# A minibinder against a β-sheet surface of ribonucleoside-diphosphate reductase

The surface covered by this binder centred on an exposed β-strand of a bacterial ribonucleoside-diphosphate reductase. The strand offered its backbone for pairing, and its hydrophobic side chains lay among charged ones, with several lysines nearby.

Target sequence: MTRDRLPDTREAITFKTTIDGKRKVYLTVGFYPDGRIGEVFLKMDKQGKTSRGTLDCFAIAVSWLLQEGVDAREIVDKFKYQRFEPEGRTTDKEITEDGTERPMVVTSPIDWAMKKIEQILDRGKSG

The starting minibinder, of 86 residues: MTPLELLKELFKEAGKDFIPEALIVTEKNGDVLSATPVFEVKGKEYSLNVPDDKEERDAVVGAFQYLMENDLNFEEFEEAIEEILQ

A model of the two together, with the target as the first chain:
């Protein structure tokens, strides 16, 4: 595989959520010019040293996988539902099978990030 | 009306129902070239059209980023904007 780095000029989206009314989590998603996801960054407010370092390392590893050509949806499927604190109700919304909106409930900051990436991927299909 | 003035009006009107959700940017070497604030009001998603004017863009981006990072009411936001925009 050949790593495909992002260009100097790129589009990015930073998402915010609050998990369990307590912890703010930020996900930045950077895009290749063709619209594919090419990098991610994760940050959590008021995080301890080890937890922040762990999230940073995870985001770096995911970015490497994306740039090596791994399908973003495979990454989502692998890491959704990972469970560790903080977890619970977020300020994000999700659409139920019957089409109603409800608060998104997550099992971890990584679960939240994966669900946000999934939403991005699903919007691209509707286009 | 400037993008910042519009953001202020929307936040003033919506109060606690205003939820900053995302900020879409195009950047080059750390310089923001375009920006679109995305927010919810009563569960519906909206975006703010920001004209291609660097001063107006930088002002609204700075204010919106601050809203994303802090839990503020409108009065607190208004006070904070003056320090951000100096």
């Amino acid at each position: 595989m050949t790593r495909d780095r992002l260009p100097d000029t790129r589009e990015a989206i930073t998402f915010k959520t609050t998990i369990d009314g307590k912890r703010k989590v930020y996900l930045t998603v950077g895009f290749y010019p063709d619209g594919r996801i090419g990098e991610v960054f994760l940050k959590m407010d008021k995080q301890g040293k080890t937890s922040r370092g762990t999230l940073d390392c995870f985001a770096i590893a995911v970015s490497w996988l994306l740039q090596e050509g791994v399908d973003a949806r495979e990454i989502v499927d692998k890491f959704k539902y990972q469970r560790f604190e903080p977890e619970g109700r977020t300020t994000d919304k999700e659409i139920t099978e019957d089409g109603t909106e409800r608060p998104m409930v997550v099992t971890s900051p990584i679960d939240w990030a994966m669900k946000k990436i999934e939403q991005i991927l699903d919007r691209g299909k509707s286009g | 009306m400037t993008p910042l003035e519009l953001l202020k009006e929307l936040f003033k009107e919506a109060g606690k129902d205003f939820i900053p959700e995302a900020l879409i940017v195009t950047e080059k070497n750390g310089d923001v070239l375009s920006a679109t604030p995305v927010f919810e009001v009563k569960g519906k998603e909206y975006s703010l059209n920001v004209p291609d004017d660097k001063e107006e863009r930088d002002a609204v981006v700075g204010a919106f980023q601050y809203l994303m990072e802090n839990d503020l009411n409108f009065e607190e936001f208004e006070e904070a904007i003056e320090e951000i925009l100096q």

Every structure and binding outcome described here was predicted by computation, and none was measured.

In the starting model, binder strand 1 paired with the target backbone from R10 to K16. Binder M68, on helix 2, rested against the target's sheet, while binder E40 and D71 formed salt bridges with target K93 and K24, respectively. Each variant was made from the parent, meaning the best design up to that point, and its mutations were carried forward only if it improved on that parent.

## Helix 2 and the paired strand

The mutation V61A shortened a valine in binder helix 2 that had no consistent contact with the target. The variant was a poorer predicted binder than the starting design, and it could not be placed on the target with confidence. Contacts did not explain this, although the valine may have supported the binder's own fold.

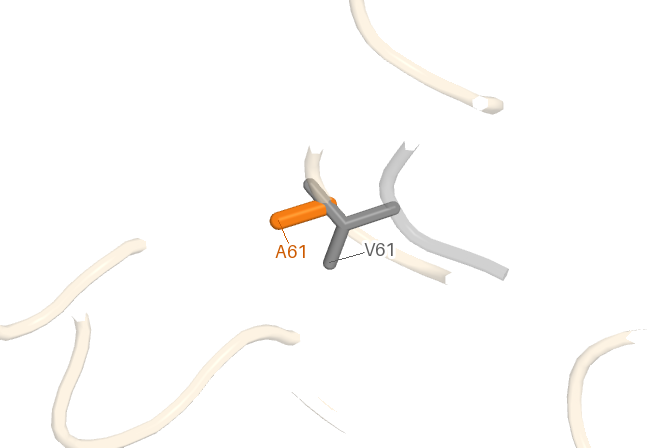
V61A, with no target residue near enough to draw; close-ups show the old side chain in gray, the new one in orange and target residues in blue. These views use one predicted model apiece and draw its polar contacts as dashes; the description keeps to bonds found in a majority of the models.

L23Q/V25N/M68Y changed both strand and helix. Binder L23 had paired with the backbone of target T14, and V25 had paired with and packed against target A12. M68 had lain against target T14 and K16, with backbone hydrogen bonding to target K16 and Y26. The result was a far poorer predicted binder with no reliable placement. Asparagine favors strands less than valine does, and tyrosine may have fitted badly in place of methionine, but the effects could not be separated.

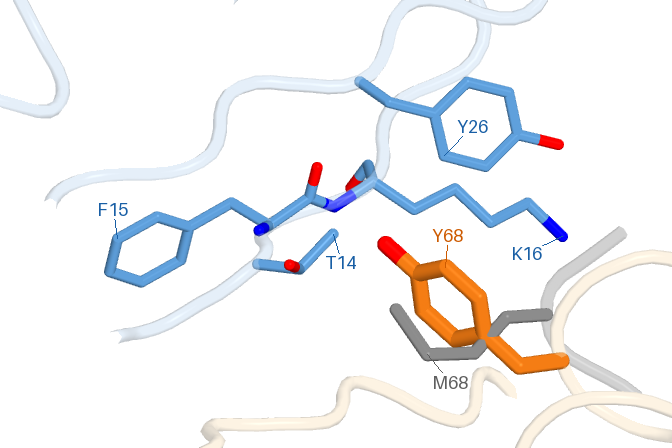
M68Y beside target T14, F15, K16 and Y26, with the variant laid onto the parent's pose.

In E27R/E40R/E45Y, the binder gave up three glutamates. E27 had paired with the backbone of target R10, E40 had formed the salt bridge with target K93, and E45 had made no lasting contact. Predicted binding was poorer, and the position of the binder became uncertain. Arginines near target R10 and K93 may have introduced repulsion, though no single mutation could be blamed.

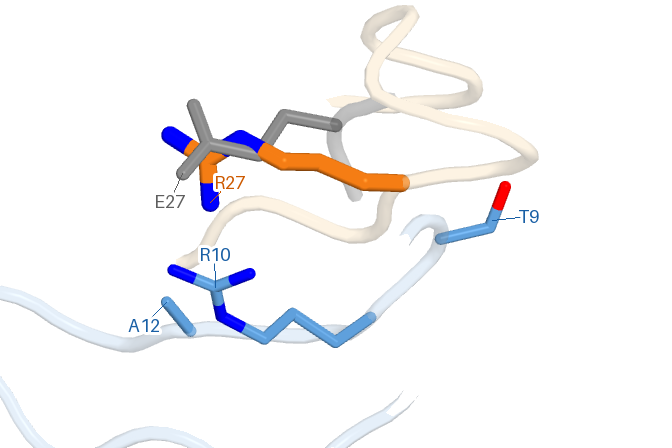
E27R beside target T9, R10 and A12, with the variant superimposed on the parent's pose.

## Side chains on and around strand 1

I24R put a long, positive side chain on binder strand 1, where isoleucine had packed against target E11 and I13. This variant was a better predicted binder and became the parent. The arginine still lay against I13 and also formed a salt bridge with E11, suggesting that its aliphatic stem and charged tip suited this mixed patch. Elsewhere, binder E21 no longer sat close to the like charge of target D92.

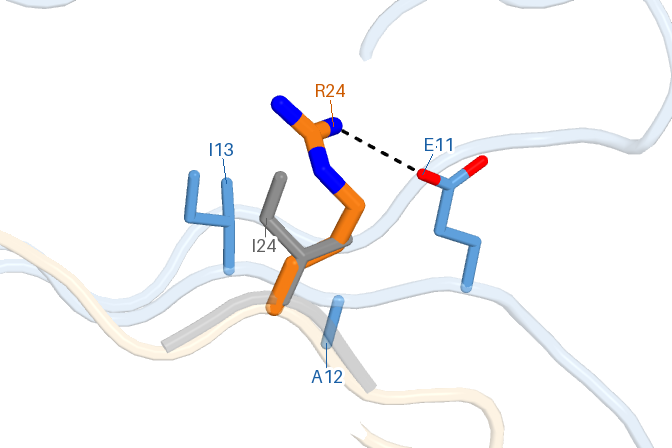
I24R with target E11, A12 and I13.

R24M exchanged that arginine, with its contacts to target E11 and I13, for a flexible but neutral residue. Methionine made a poorer predicted binder, so arginine stayed. Packing against I13 survived, but the salt bridge to E11 disappeared, as did one that the parent had formed between binder E27 and target R10. Hydrophobic contact alone apparently served this patch less well.

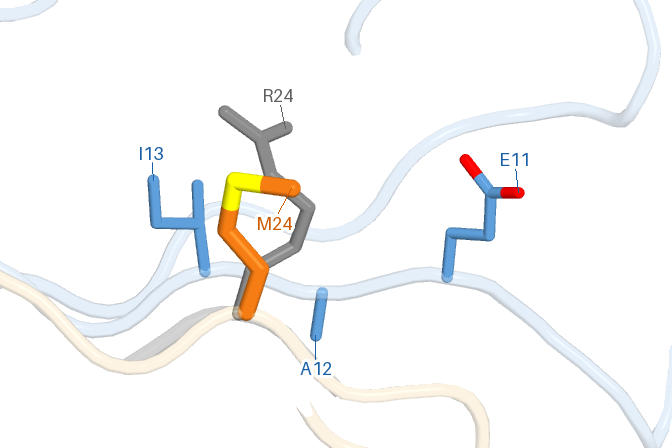
R24M with target E11, A12 and I13.

D31E lengthened an acidic residue on binder strand 2 that had no regular target partner. Predicted binding was about the same, and the mutation was not kept. The glutamate found no partner either, as might be expected of a conservative change outside the contact surface.

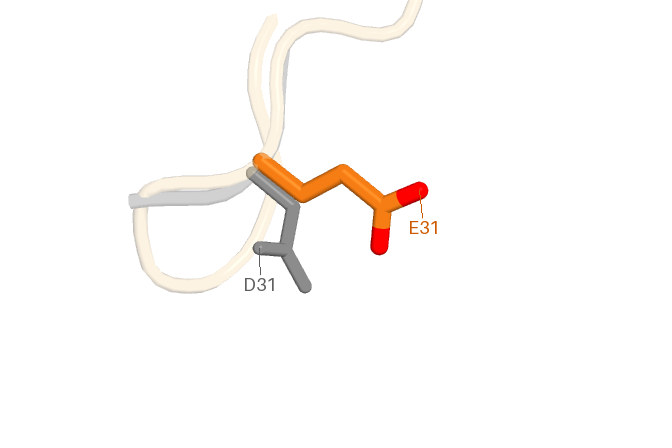
D31E, with no target residue close enough to be drawn.

E21K reversed a charge on binder strand 1, at a residue whose backbone paired with target K16. A better predicted binder resulted, and the new parent carried E21K/I24R. The lysine preserved the pairing and added a hydrogen bond to the backbone of target T91. That bond probably helped, and a positive charge may also have suited the neighborhood of target D92.

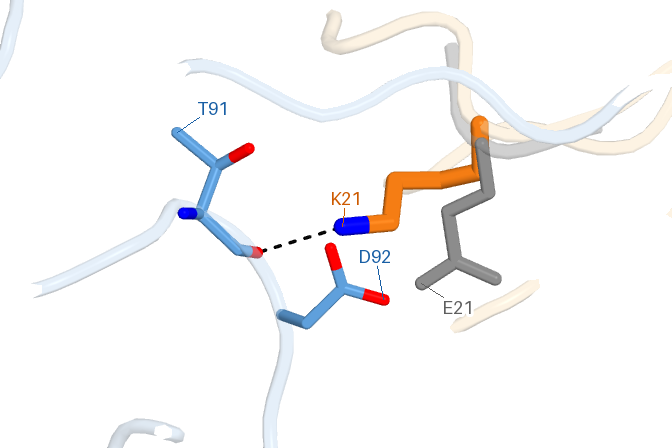
E21K with target T91 and D92.

## The flanking contacts and the periphery

Near the binder's N terminus, T2S removed a methyl group from a loop residue that did not engage the target. The variant was a comparable predicted binder, and the parent was retained. Serine also stayed out of the interface, which probably explained the indifference.

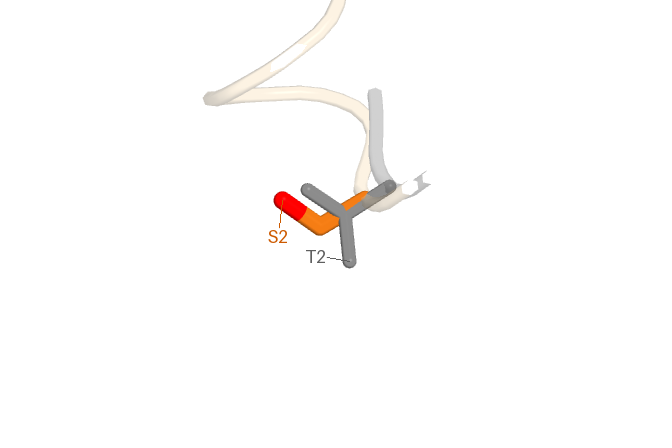
T2S, with no target residue within drawing distance.

M68V altered only the helix 2 methionine that packed against target T14 and K16 and took part in backbone hydrogen bonding to target K16 and Y26. This was a far poorer predicted binder, for which no dependable complex emerged. Valine is short, β-branched and less favorable in helices, so it may have failed to reach the target's sheet or disturbed the helix. Unlike the earlier combination containing M68Y, this variant tied the loss to position 68.

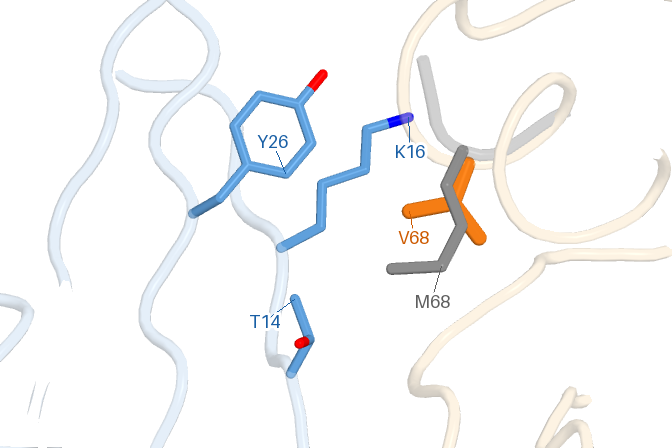
M68V with target T14, K16 and Y26.

K28Q/L33I/E40L spanned binder strands 1 and 2. In the parent, K28 packed against target T9, L33 grazed the same residue, and E40 only brushed target K93. The combination was a poorer predicted binder. Q28 made just glancing contact with target D8 and T9, and neither I33 nor L40 held a contact. Binder K21 gained a hydrogen bond to target T91 and a salt bridge with target D92, but these apparently did not offset the losses.

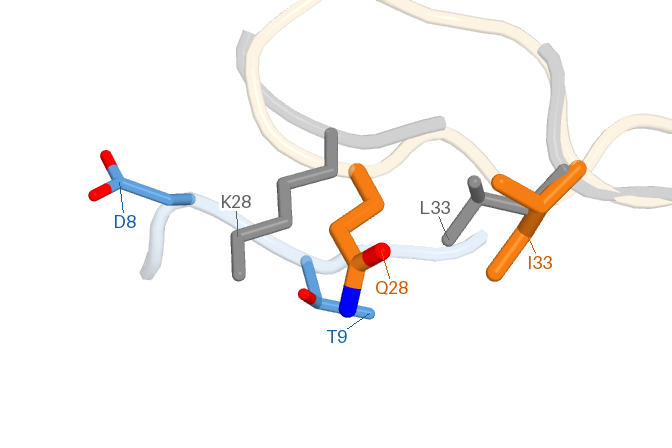
K28Q and L33I with target D8 and T9.

E40L was then made alone, replacing the glutamate that lightly touched target K93. It too gave a poorer predicted binder, with the leucine merely skimming target T91. The mutation could therefore have contributed to the preceding result. A negative charge near K93 probably helped even without a close salt bridge, since electrostatic attraction does not require direct contact.

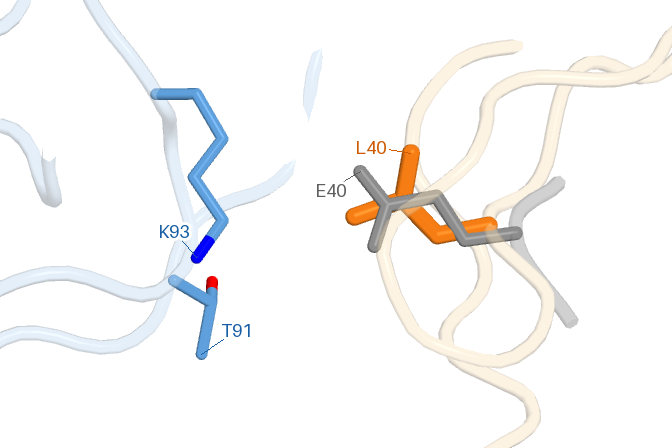
E40L with target T91 and K93.

## The loops and the strand pairing

N29G/G30D/N70D changed the binder's loops. N29 had made a backbone hydrogen bond with the backbone of target D8, whereas G30 and N70 had no persistent contacts. The variant was a better predicted binder, and all three mutations joined the parent. G29 kept the bond to D8, D30 had no stable partner, and D70 came into light contact with target K24. Moving the glycine may have eased the turn, and D70 may have been attracted to the lysine, but neither idea was tested alone.

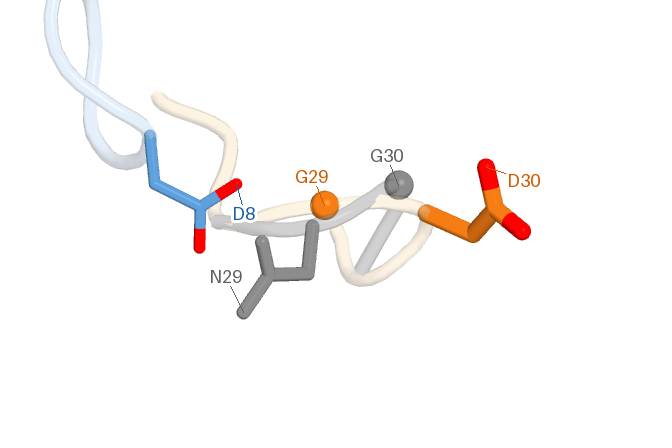
N29G and G30D with target D8.

L23R/R24M/K28Y lay entirely on binder strand 1. In the new parent, L23 paired with target T14, R24 packed against target E11 and I13 without the earlier salt bridge, and K28 grazed target D8 and T9. Predicted binding was far poorer, and the variant had no trustworthy placement. R24M had already been unfavorable alone and probably contributed, while the shares of the other mutations remained unknown.

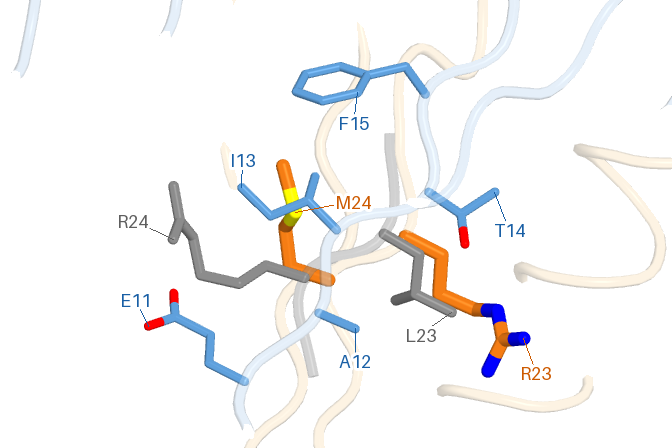
R24M and L23R beside target E11, A12, I13, T14 and F15, with the variant laid onto the parent's pose.

E27S shortened the binder residue that paired with target R10. The variant was neither a better nor a poorer predicted binder and was set aside. Serine maintained the backbone hydrogen bond, although binder V25 lost its packing against target A12. Position 27 seemed to contribute mainly through its main chain.

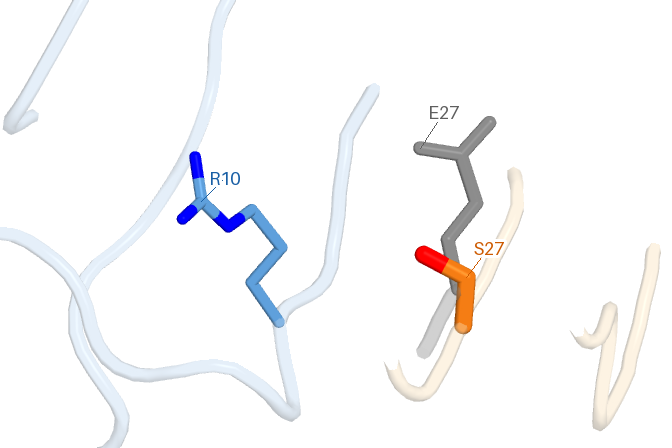
E27S with target R10.

L23W/V25A/E40R enlarged the residue paired with target T14, trimmed the one lying against target A12, and reversed the charge that formed a salt bridge with target K93 in this parent. Together they produced a far poorer predicted binder. Backbone pairing persisted at both strand 1 positions, W23 packed against target T14, and binder T26 gained packing and a hydrogen bond with target E11. However, A25 no longer packed against A12, and R40 bridged to target E101 instead of K93. Those losses, or strain from the bulky tryptophan, may have outweighed the new contacts.

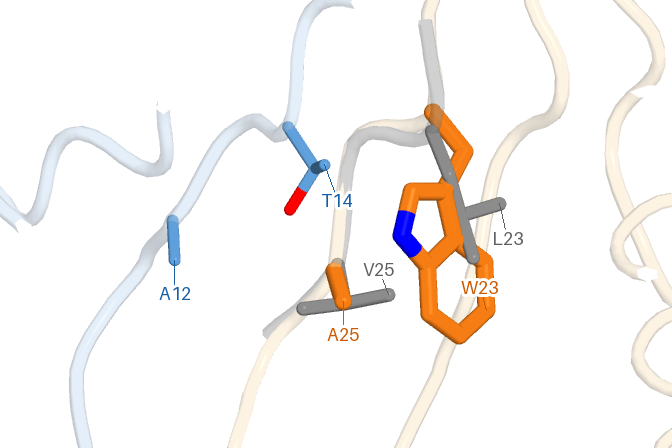
L23W and V25A with target A12 and T14.

## The scaffold behind the interface

F64S replaced an aromatic residue of binder helix 2, which had no sustained target contact, with a small polar one. The variant was a far poorer predicted binder. Serine made no such contact either, so the interface offered no direct explanation. Like V61, the phenylalanine may have helped to hold the helix against the rest of the binder.

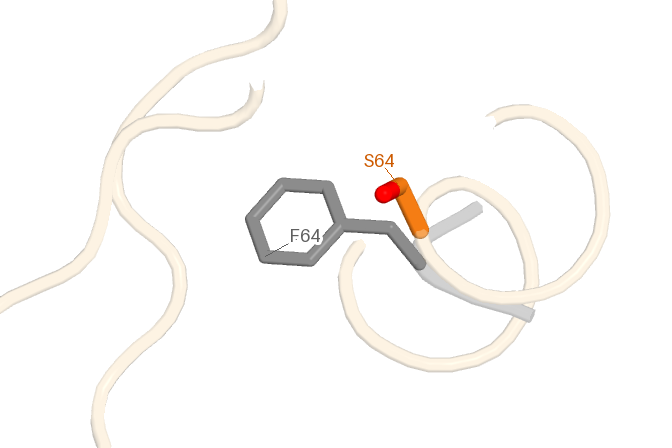
F64S, with no target residue near enough to show.

T2S was tried again in the current parent, where the threonine still had no target partner. Predicted binding was essentially unchanged, and threonine was retained. The serine again formed no lasting contact, consistent with a tolerant chain end.

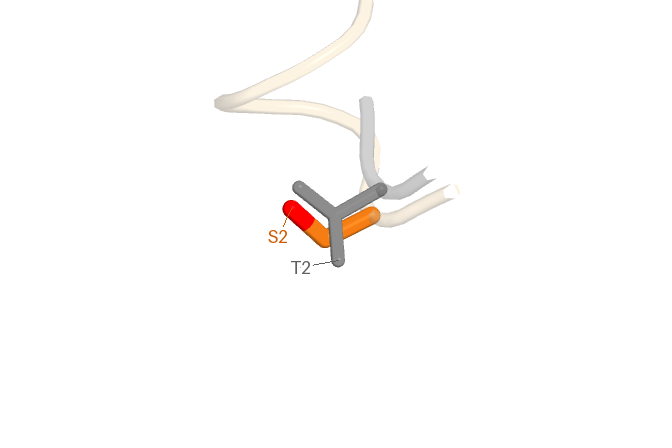
T2S in the later parent, with no target residue close enough to appear.

I81V shortened a residue of binder helix 3 that lay outside the interface. This gave a similar predicted binder and left the parent in place. Valine did not engage the target, and the fold presumably accommodated a slightly smaller hydrophobic side chain.

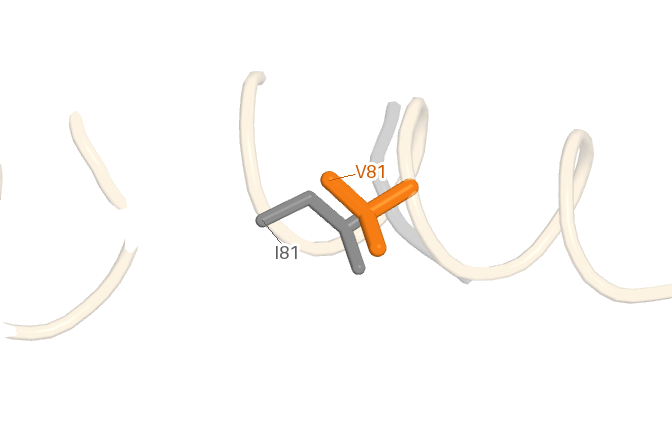
I81V, with no target residue in drawing range.

## The interface as a whole

The best design carried E21K/I24R/N29G/G30D/N70D. It was a far better predicted binder than the starting design, and its interface was modelled with confidence.

Final sequence: MTPLELLKELFKEAGKDFIPKALRVTEKGDDVLSATPVFEVKGKEYSLNVPDDKEERDAVVGAFQYLMEDDLNFEEFEEAIEEILQ

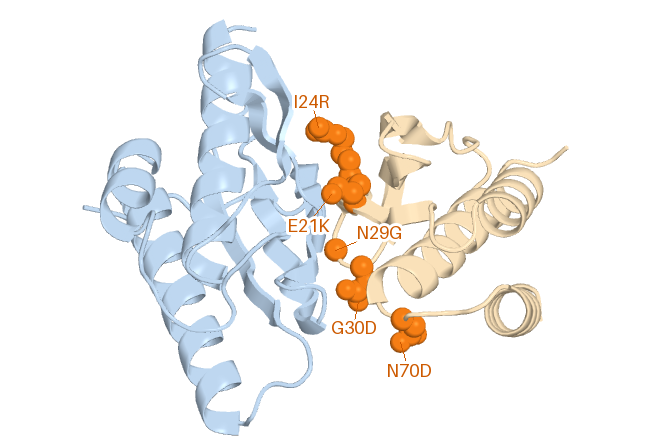
The final complex, with the target in pale blue, the binder in pale orange and the side chains that differ from the start as orange spheres.

The predictions favored a binder that extended the target's sheet, with binder positions 21, 23, 25, 27 and 29 bonded to the backbones of target K16, T14, A12, R10 and D8, respectively. Along this strand they preferred lysine at 21, near target T91 and D92, and arginine at 24, across target E11 and I13. Binder A22 and V25 supplied compact hydrophobic packing against target F15 and A12, while position 27 tolerated serine. The loop residues G29, D30 and D70 were favored as a set.

Beside the strand, the models favored methionine at binder position 68 against target T14 and K16, and an acidic residue at 40 near target K93. Binder D71, which was never varied, paired with target K24. The changes to avoid, as predicted, were removing the charge at 24 or 40, placing valine at 68, and shrinking binder V61 or F64, which probably supported the interface from behind. Variants that replaced binder L23 or V25 also fared badly, although those mutations were only ever tested alongside others.